MinC is a bacterial protein that helps position cell division by opposing assembly of the division ring. The target here was MinC from Schleiferilactobacillus, and the binder was a 63-residue miniprotein.

Target sequence: MASATLKGRKDGYEVQLDDAASFADNLTDLGGLLRQVHEAQAALHEDQANFVIVTGRRLLTPDQEIAVRALLDPYPHFQITAFKAAVMDAHDLSPLIRQTHVPVAIGVIRSGQERQFDGDVLFIGALHHGGVLKARGSVFLLGEAAGVIHAGYPDDAEAVVVGDLTGATQVRIADMVDIVDQANTHLTATSFAYVNDLHAIDYSECINLRQMRPRLYAQMEE

Starting binder sequence: MSKKVNSRIYVSDVDDILSERYVLDAEADLEDVKEFAEEIKKRGGIIVVIGGKRKRITVQPLD

Predicted structure:
């Protein structure tokens, strides 16, 4: 059984590198597959061949990815569009995202749209100007937020908003509101929003989140 | 009502499109995933900050 296998797709090719085989065998077999694709294409074609490299339970190192890409050097119309693994390097993402039982929502919230969630939520996508993201619990954002984010609706002042809030128009927690103004706001892309002891929305760095909301981290460690 | 699909989320460094890594799979409404995919095409991806570094997010629906 070859350690690299090819599957055609509407938008290119998927290459699976067997994670039980050595990386050296993966490179050898992929080299052969690329040659076969090159030979199978019509002598005159205008389409670029795109490849997605799937590595299963093996996360390639940067050097290994470079080695894979070098196999395409003889074929200037070939390109790798993605490396995909079933695992990820924990240092590339917040442990919060990987360890939470928080429901995930994917999408775009546009002007005039409001999405509501019954508890905590990890929202992956874009919140445009004029859009509203509302949750009864904490809001975790993986994406761009240009509208209004409302955590802890209606009265959970312990809720937080975690994510890049630099583009938001308003942050709300429970019944408190902050109008985000770049000239006056103390937030960066690594900040999170919370309600301070004076019952006002304030911002702190995500490195402080564990100490400031230990109950949230206790849930995630479970 | 919208049909739900399983989708795969990836993250890459903004300045290295070849650094893409799998993050997680999530079930979401097909129409929401399509809208997100169109947003990615219009903007070249969704940019976030993770660990103090700018990253790009993409989503692929699974069959």
């Amino acid at each position: 059984m070859a350690s690299a296998t090819l599957k055609g797709r509407k938008d290119g090719y998927e290459v699976q590198l067997d994670d039980a085989a050595s990386f050296a065998d993966n490179l050898t077999d992929l080299g052969g597959l690329l040659r076969q694709v090159h030979e199978a294409q019509a002598a005159l074609h205008e389409d670029q061949a795109n490849f997605v490299i799937v590595t299963g339970r093996r996360l390639l190192t940067p050097d290994q990815e470079i080695a894979v890409r070098a196999l395409l050097d003889p074929y200037p119309h070939f390109q790798i569009t993605a490396f995909k693994a079933a695992v990820m390097d924990a240092h590339d993402l917040s442990p919060l995202i990987r360890q939470t039982h928080v429901p995930v929502a994917i999408g775009v919230i546009r002007s005039g749209q409001e999405r509501q969630f019954d508890g905590d939520v990890l929202f992956i996508g874009a919140l445009h100007h004029g859009g509203v993201l509302k949750a009864r619990g904490s809001v975790f954002l993986l994406g761009e937020a240009a509208g209004v984010i409302h955590a802890g609706y209606p009265d959970d002042a312990e809720a937080v908003v975690v994510g890049d809030l630099t583009g938001a128009t308003q942050v709300r927690i429970a019944d408190m509101v902050d109008i985000v103004d770049q000239a006056n706001t103390h937030l960066t892309a690594t900040s999170f929003a919370y309600v301070n002891d004076l019952h006002a929305i304030d911002y702190s760095e995500c490195i402080n989140l564990r100490q400031m909301r230990p109950r949230l981290y206790a849930q995630m460690e479970e | 009502m919208s049909k739900k699909v399983n989708s795969r989320i990836y993250v890459s460094d903004v300045d290295d499109i070849l650094s893409e890594r799998y993050v997680l799979d999530a079930e979401a409404d097909l129409e929401d995933v399509k809208e997100f995919a169109e947003e990615i095409k219009k903007r070249g991806g969704i940019i976030v900050v993770i660990g103090g570094k700018r990253k790009r997010i993409t989503v692929q629906p699974l069959d």

The site centred on the target's strand residues Val104, Ile106, Val108, Ile124, Leu142 and Gly143, a largely nonpolar surface bordered by Arg110, Arg115 and Glu144. The binder faced it with its strands and a helix. All structures and binding effects described here were computed, and none was measured.

## Mutant 1: position 32

The edit Asp32Asn reduced predicted binding. Asp32, on the binder's helix, had formed a salt bridge with the target's Arg115, and the mutant had no reliable placement on the target. Asparagine is similar in size but neutral, so the negative charge probably mattered.

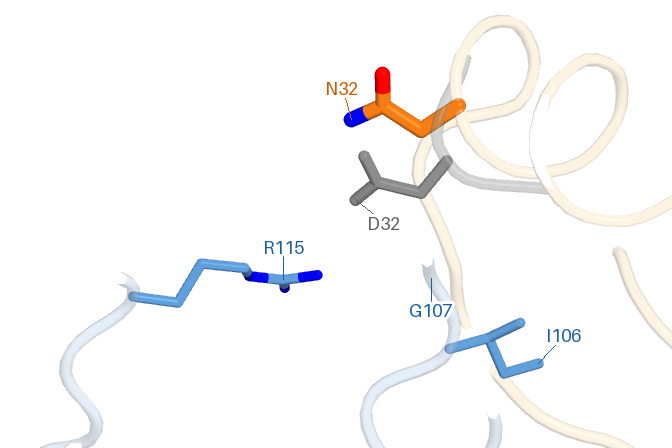
Asp32Asn overlaid on the earlier pose near the target's Ile106 and Arg115, with the old side chain gray, the new one orange and target residues blue. Here and below, any dashes link polar atoms that lie close in one sampled model; only those that persist from model to model count as bonds in the text.

## Mutant 2: positions 27 and 35

With Glu27Asp and Glu35Asp, the binder was predicted to bind more weakly. Strand residue Glu27 had only grazed the target's Val104, while helix residue Glu35 had rested against Val108. Both edits shortened a side chain and kept its charge, but the resulting complex was too uncertain to show which was responsible.

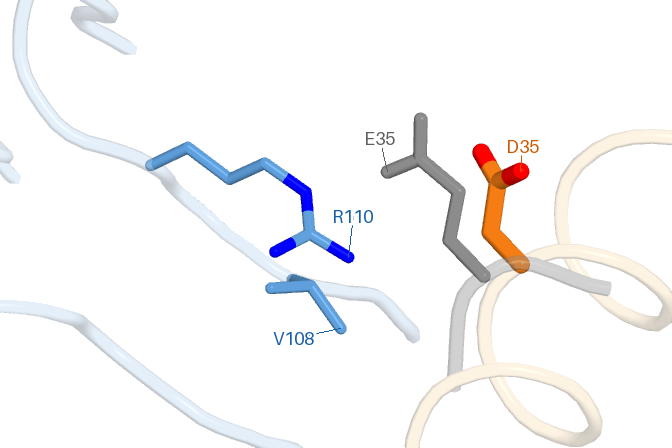
Glu35Asp overlaid on the earlier pose beside the target's Val108 and Arg110.

## Mutant 3: positions 28 and 46

Ala28Lys with Ile46Phe came out behind in the prediction. These strand positions had packed against the target, Ala28 on Ile106 and Ile46 on Gly143 and Glu144. No dependable pose emerged. A long, charged lysine may suit a nonpolar contact poorly, or the phenyl ring may have lacked room.

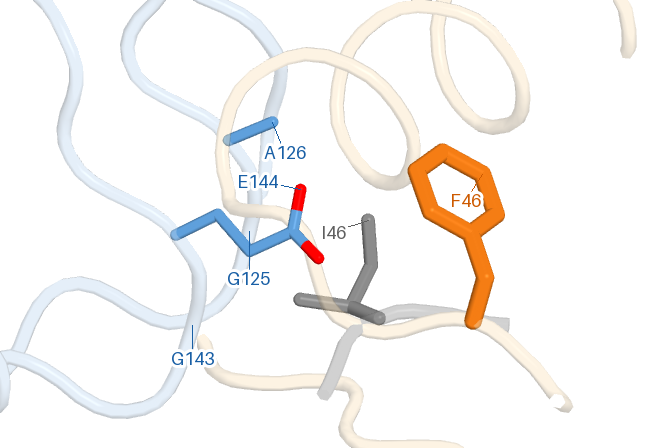
Ile46Phe overlaid on the earlier pose near the target's Ala126, Gly143 and Glu144.

## Mutant 4: positions 35 and 49

Combining Glu35Asp with Val49Thr improved predicted binding, and this mutant became the best design so far. Asp35 kept the contact with the target's Val108 and added a salt bridge to Arg110. Strand residue Thr49 lay against the target's Ala189, as valine had. The new charge pair is a plausible explanation, but Glu35Asp was also in mutant 2, so its effect could not be separated from that of its partners.

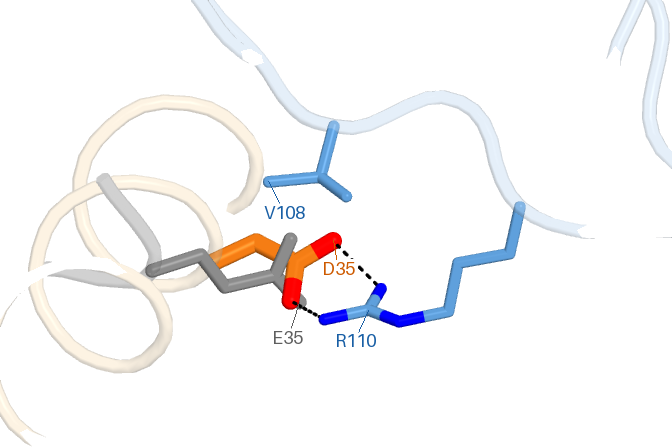
Glu35Asp beside the target's Val108 and Arg110.

## Mutant 5: positions 35, 39 and 43

Predicted affinity was much lower with Asp35Ala, Glu39Asp and Arg43Ile. On the binder's helix, Asp35 and Glu39 had paired with the target's Arg110, Glu39 had hydrogen-bonded to His128, and Arg43 had paired with Glu144. Removing two charges and shortening a third side chain probably dismantled this network, and the binding mode became uncertain.

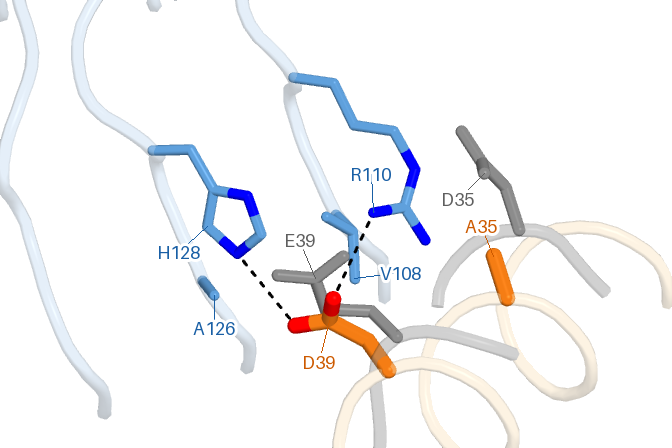
Glu39Asp and Asp35Ala near the target's Val108, Arg110 and His128.

## Mutant 6: positions 32 and 35

Asp32Tyr with Asp35Arg was expected to reduce affinity greatly. The aspartates had formed salt bridges with the target's Arg115 and Arg110, respectively, and the mutant found no convincing pose. Tyrosine cannot supply the negative charge, and an arginine near Arg110 would probably be repelled.

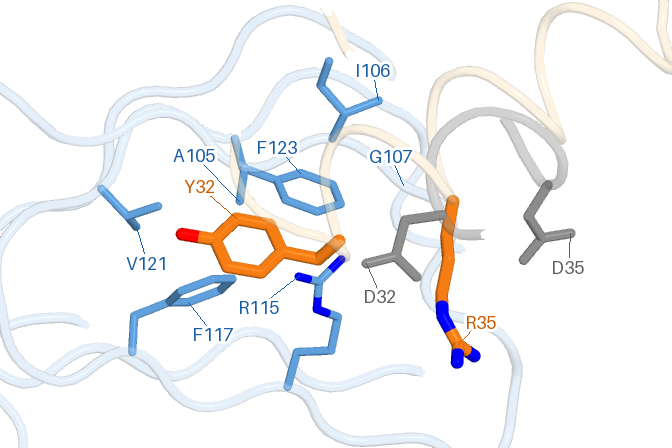
Asp32Tyr and Asp35Arg overlaid on the earlier pose near the target's Ile106, Arg115 and Phe117.

## Mutant 7: positions 26 and 39

The mutant carrying Ala26Arg and Glu39Met fell far behind in the prediction. Strand residue Ala26 had sat against the target's Val104, where a large charged group may not fit. Methionine might preserve the packing of Glu39 on the target's Val108, but not its polar links to Arg110 and His128. The mutant could not be placed reliably, and either edit could have been the cause.

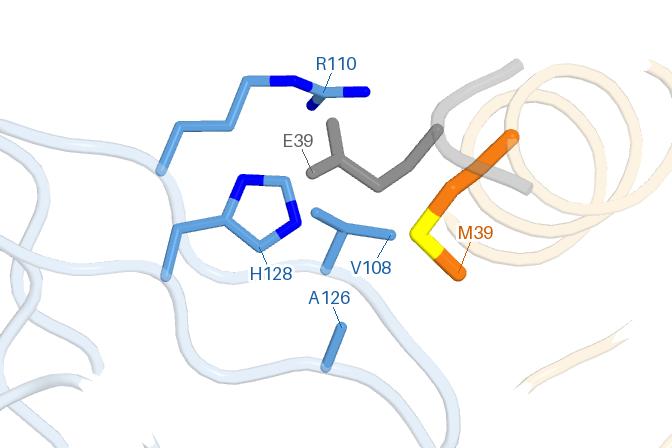
Glu39Met near the target's Val108, Arg110 and His128.

## Mutant 8: positions 21, 23 and 57

Arg21Lys, Val23Asp and Ile57Glu together sharply reduced predicted binding. The original strand residues had touched the target's Met88, Leu93 and Leu142, respectively, and no clear arrangement replaced these contacts. The lysine edit was conservative, so the acids are the likelier culprits, since burying a carboxylate against leucine is costly.

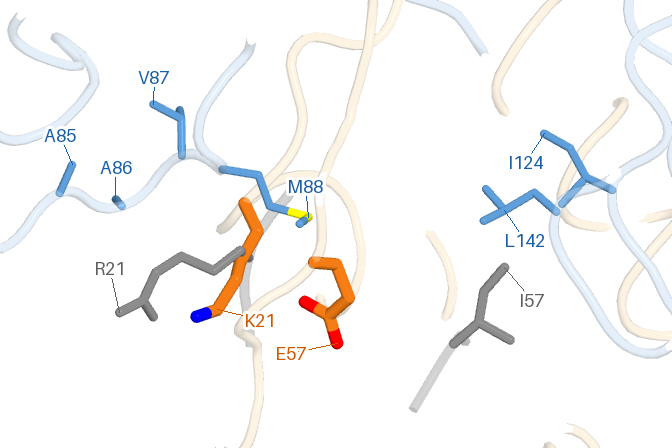
Arg21Lys and Ile57Glu overlaid on the earlier pose near the target's Met88, Ile124 and Leu142.

## Mutant 9: position 23

Val23Leu was predicted to bind more weakly. The longer strand residue kept the contact with the target's Leu93 and reached Met88, while the binder's Ile9 gained a contact with Ile106. However, the binder's Glu39 lost its salt bridge to the target's Arg110. Extra packing in one place may have disturbed a useful charge pair elsewhere.

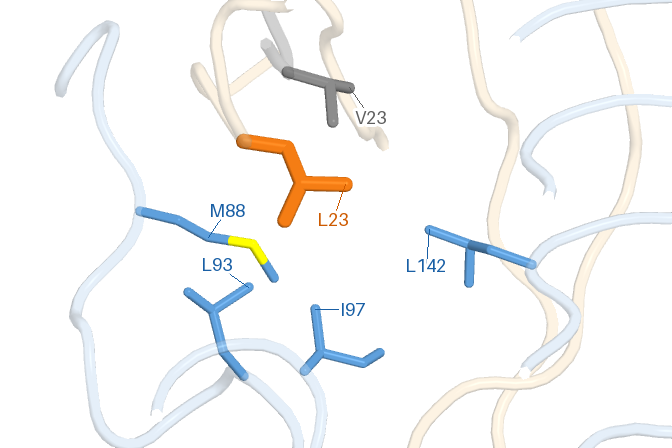
Val23Leu near the target's Met88, Leu93 and Ile97.

## Mutant 10: position 57

Ile57Tyr gave a much lower predicted affinity. Isoleucine had packed from a binder strand onto the target's Leu142, whereas the tyrosine mutant had no trustworthy pose. This spot appeared to suit a compact aliphatic side chain better than a large ring with a polar tip.

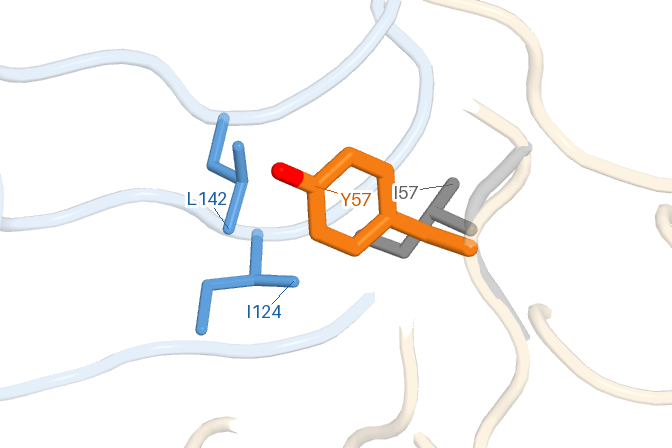
Ile57Tyr overlaid on the earlier pose beside the target's Ile124 and Leu142.

## Mutant 11: position 48

Val48Thr was predicted to bind more tightly and became the best design so far. Valine had packed on the target's Leu142 and Gly143. Threonine gave up the Leu142 contact, but stayed against Gly143 and hydrogen-bonded to its backbone. Threonine has nearly the shape of valine and likewise suits a strand, so the gain probably came from its hydroxyl finding a backbone partner.

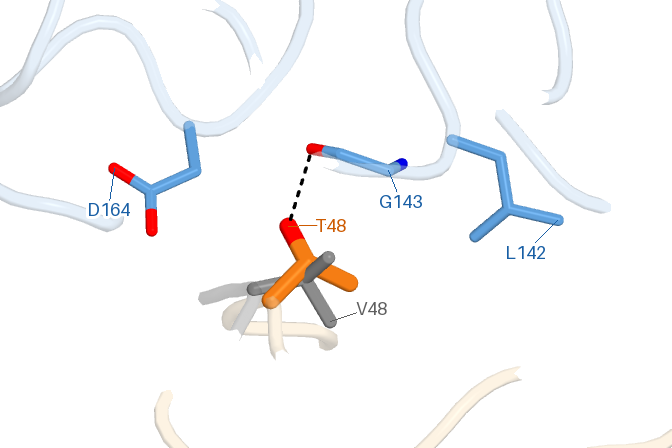
Val48Thr near the target's Leu142, Gly143 and Asp164.

## Mutant 12: positions 11, 42 and 59

Val11Ile, Lys42Arg and Val59Ala came out ahead in the prediction, and all were carried forward in the best design so far. None of these positions had been in steady contact with the target, and afterwards only strand residue Ile11 was, reaching Leu142. Elsewhere, the binder's Ala26 gained packing on Ile106, while its Glu39 and Lys55 approached like charges on the target's Glu144 and Arg57. The added nonpolar contact may have outweighed these repulsions, although no edit was tested alone.

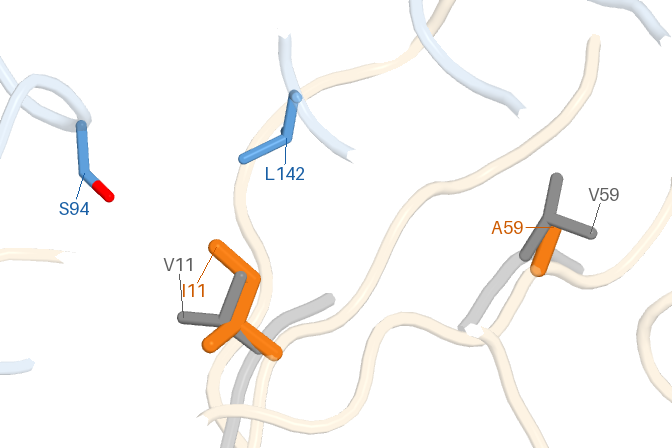
Val11Ile and Val59Ala near the target's Ser94 and Leu142.

## Mutant 13: position 9

Predicted binding was reduced by Ile9Phe. This strand residue moved from the target's Ile124 to Ile106, and the whole binder shifted. Its Tyr22 left the target's Leu60 and Thr61 for Met88 and Leu93, its Arg8 lost Thr61, and its Val33 gained Ile106. The ring was probably too bulky for the original fit.

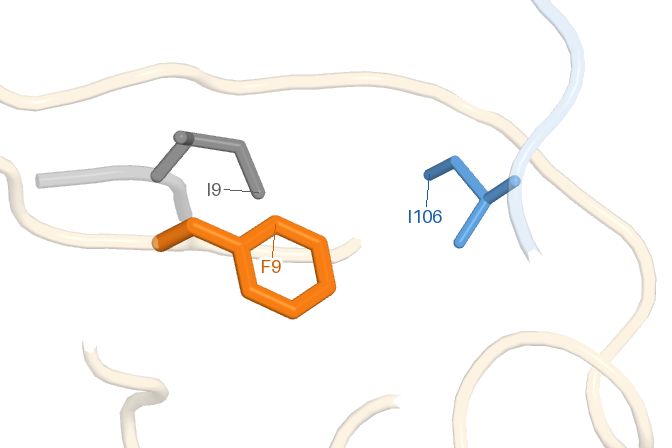
Ile9Phe beside the target's Ile106, with the earlier binder overlaid on the new pose.

## Mutant 14: position 22

Tyr22Asp was predicted to bind far more weakly. The tyrosine, on a binder strand, had lain across the target's Leu59, Leu60, Thr61 and Pro62, whereas aspartate merely brushed Ser94. The binder's Arg8 and Leu24 also lost packing, although its Val33 and Phe36 gained some. The broad aromatic side chain seemed to anchor this side of the interface.

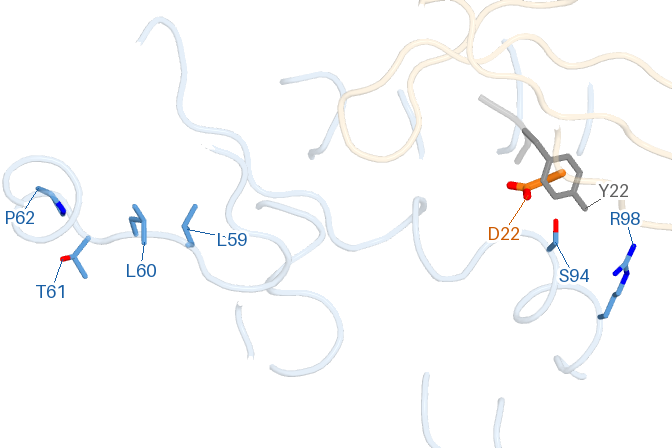
Tyr22Asp near the target's Leu59, Leu60, Thr61, Pro62 and Ser94.

## Mutant 15: position 26

Ala26Pro lowered predicted affinity substantially. Alanine had fitted against the target's Val104 and Ile106, and the mutant lacked a well-defined pose. Proline has no backbone amide hydrogen and restricts backbone geometry, so it may have distorted the binder's strand.

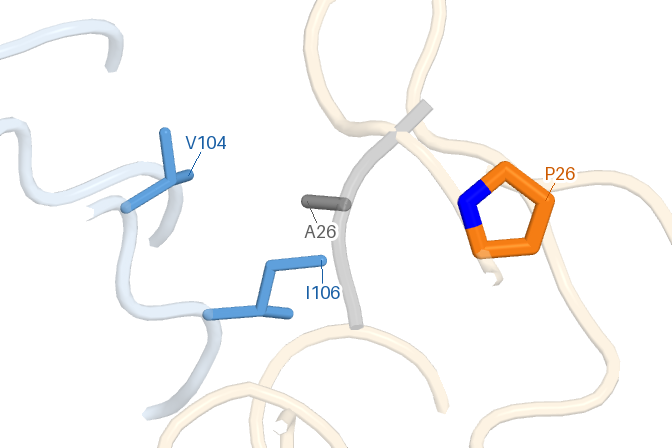
Ala26Pro overlaid on the earlier pose beside the target's Val104 and Ile106.

## Mutant 16: positions 22 and 48

Tyr22His with Thr48Arg was expected to reduce affinity markedly, and no credible complex emerged. Histidine is smaller and more polar than tyrosine and may cover the target's Leu59 to Pro62 less well. Arginine removed the hydroxyl that had bonded to the target's Gly143 and probably crowded that spot. Either edit could explain the loss.

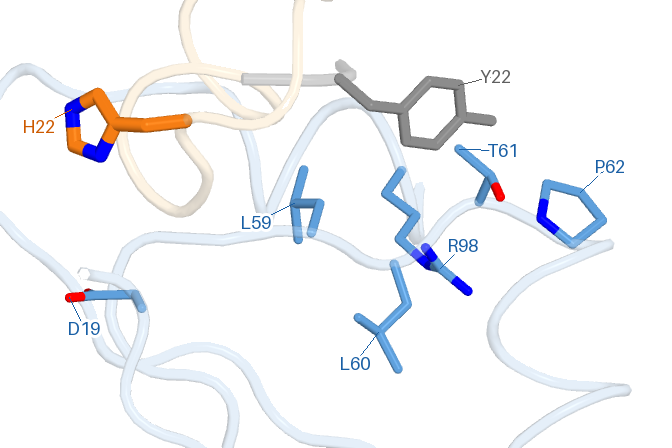
Tyr22His overlaid on the earlier pose near the target's Leu59, Leu60, Thr61 and Pro62.

## Mutant 17: positions 49 and 55

Thr49Tyr and Lys55Asp left the mutant far behind in the prediction, with an uncertain pose. In the best design so far, Thr49 had touched the target's Ala189 and hydrogen-bonded to Asp164 through both backbone and side chain. Strand residue Lys55 had sat near the target's Arg57, so aspartate might have relieved a repulsion. Any such benefit may have been outweighed by the bulk of tyrosine, but the edits were not tested separately.

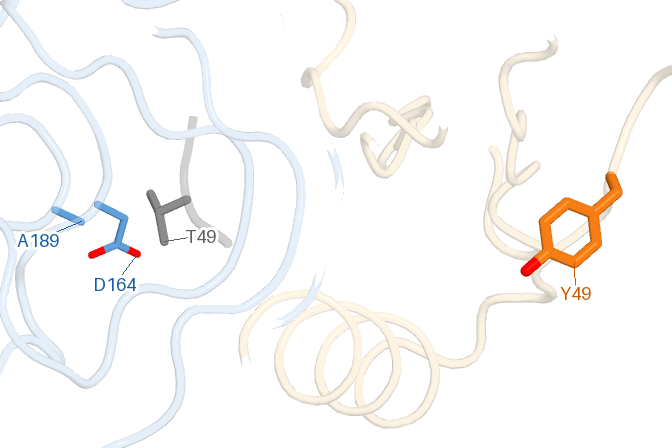
Thr49Tyr overlaid on the earlier pose beside the target's Asp164 and Ala189.

## The final design

Mutant 12 was the best design overall, with a confidently modelled interface and a much higher predicted affinity than the starting binder. It carried Val11Ile, Glu35Asp, Lys42Arg, Val48Thr, Val49Thr and Val59Ala.

Final binder sequence: MSKKVNSRIYISDVDDILSERYVLDAEADLEDVKDFAEEIKRRGGIITTIGGKRKRITAQPLD

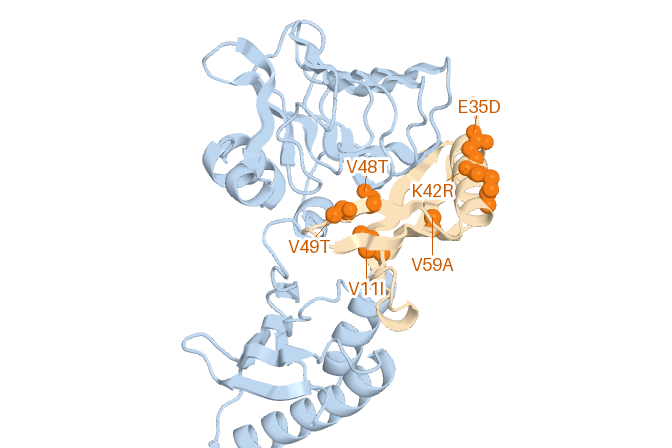
The final complex, with the target pale blue, the binder pale orange and the side chains that differ from the start shown as orange spheres.

## What MinC wants from a binder

The predictions favored closely fitting nonpolar side chains at the centre of the site. In the binder, these were Ile9, Leu24, Ala26, Ala28 and Phe36 over the target's Val104, Ile106 and Ile124, and Ile11, Ile50 and Ile57 around Leu142. The binder's Tyr22 supplied a broad ring against the target's Leu59 to Pro62.

At the edges, they favored complementary polar groups: binder Asp32 facing Arg115, Asp35 facing Arg110, Glu39 near His128 and Arg43 facing Glu144. Threonines at binder positions 48 and 49 offered small hydrogen-bonding groups to the target's Gly143 and Asp164. Support was most direct for Asp32 and Thr48, whose positions were edited alone.

The predictions disfavored larger side chains at binder positions 9, 23 and 57, proline at 26, and loss of the tyrosine at 22 or the charge at 32. Mutants that put charges against the target's nonpolar surface also fared poorly, although those edits always came in combination.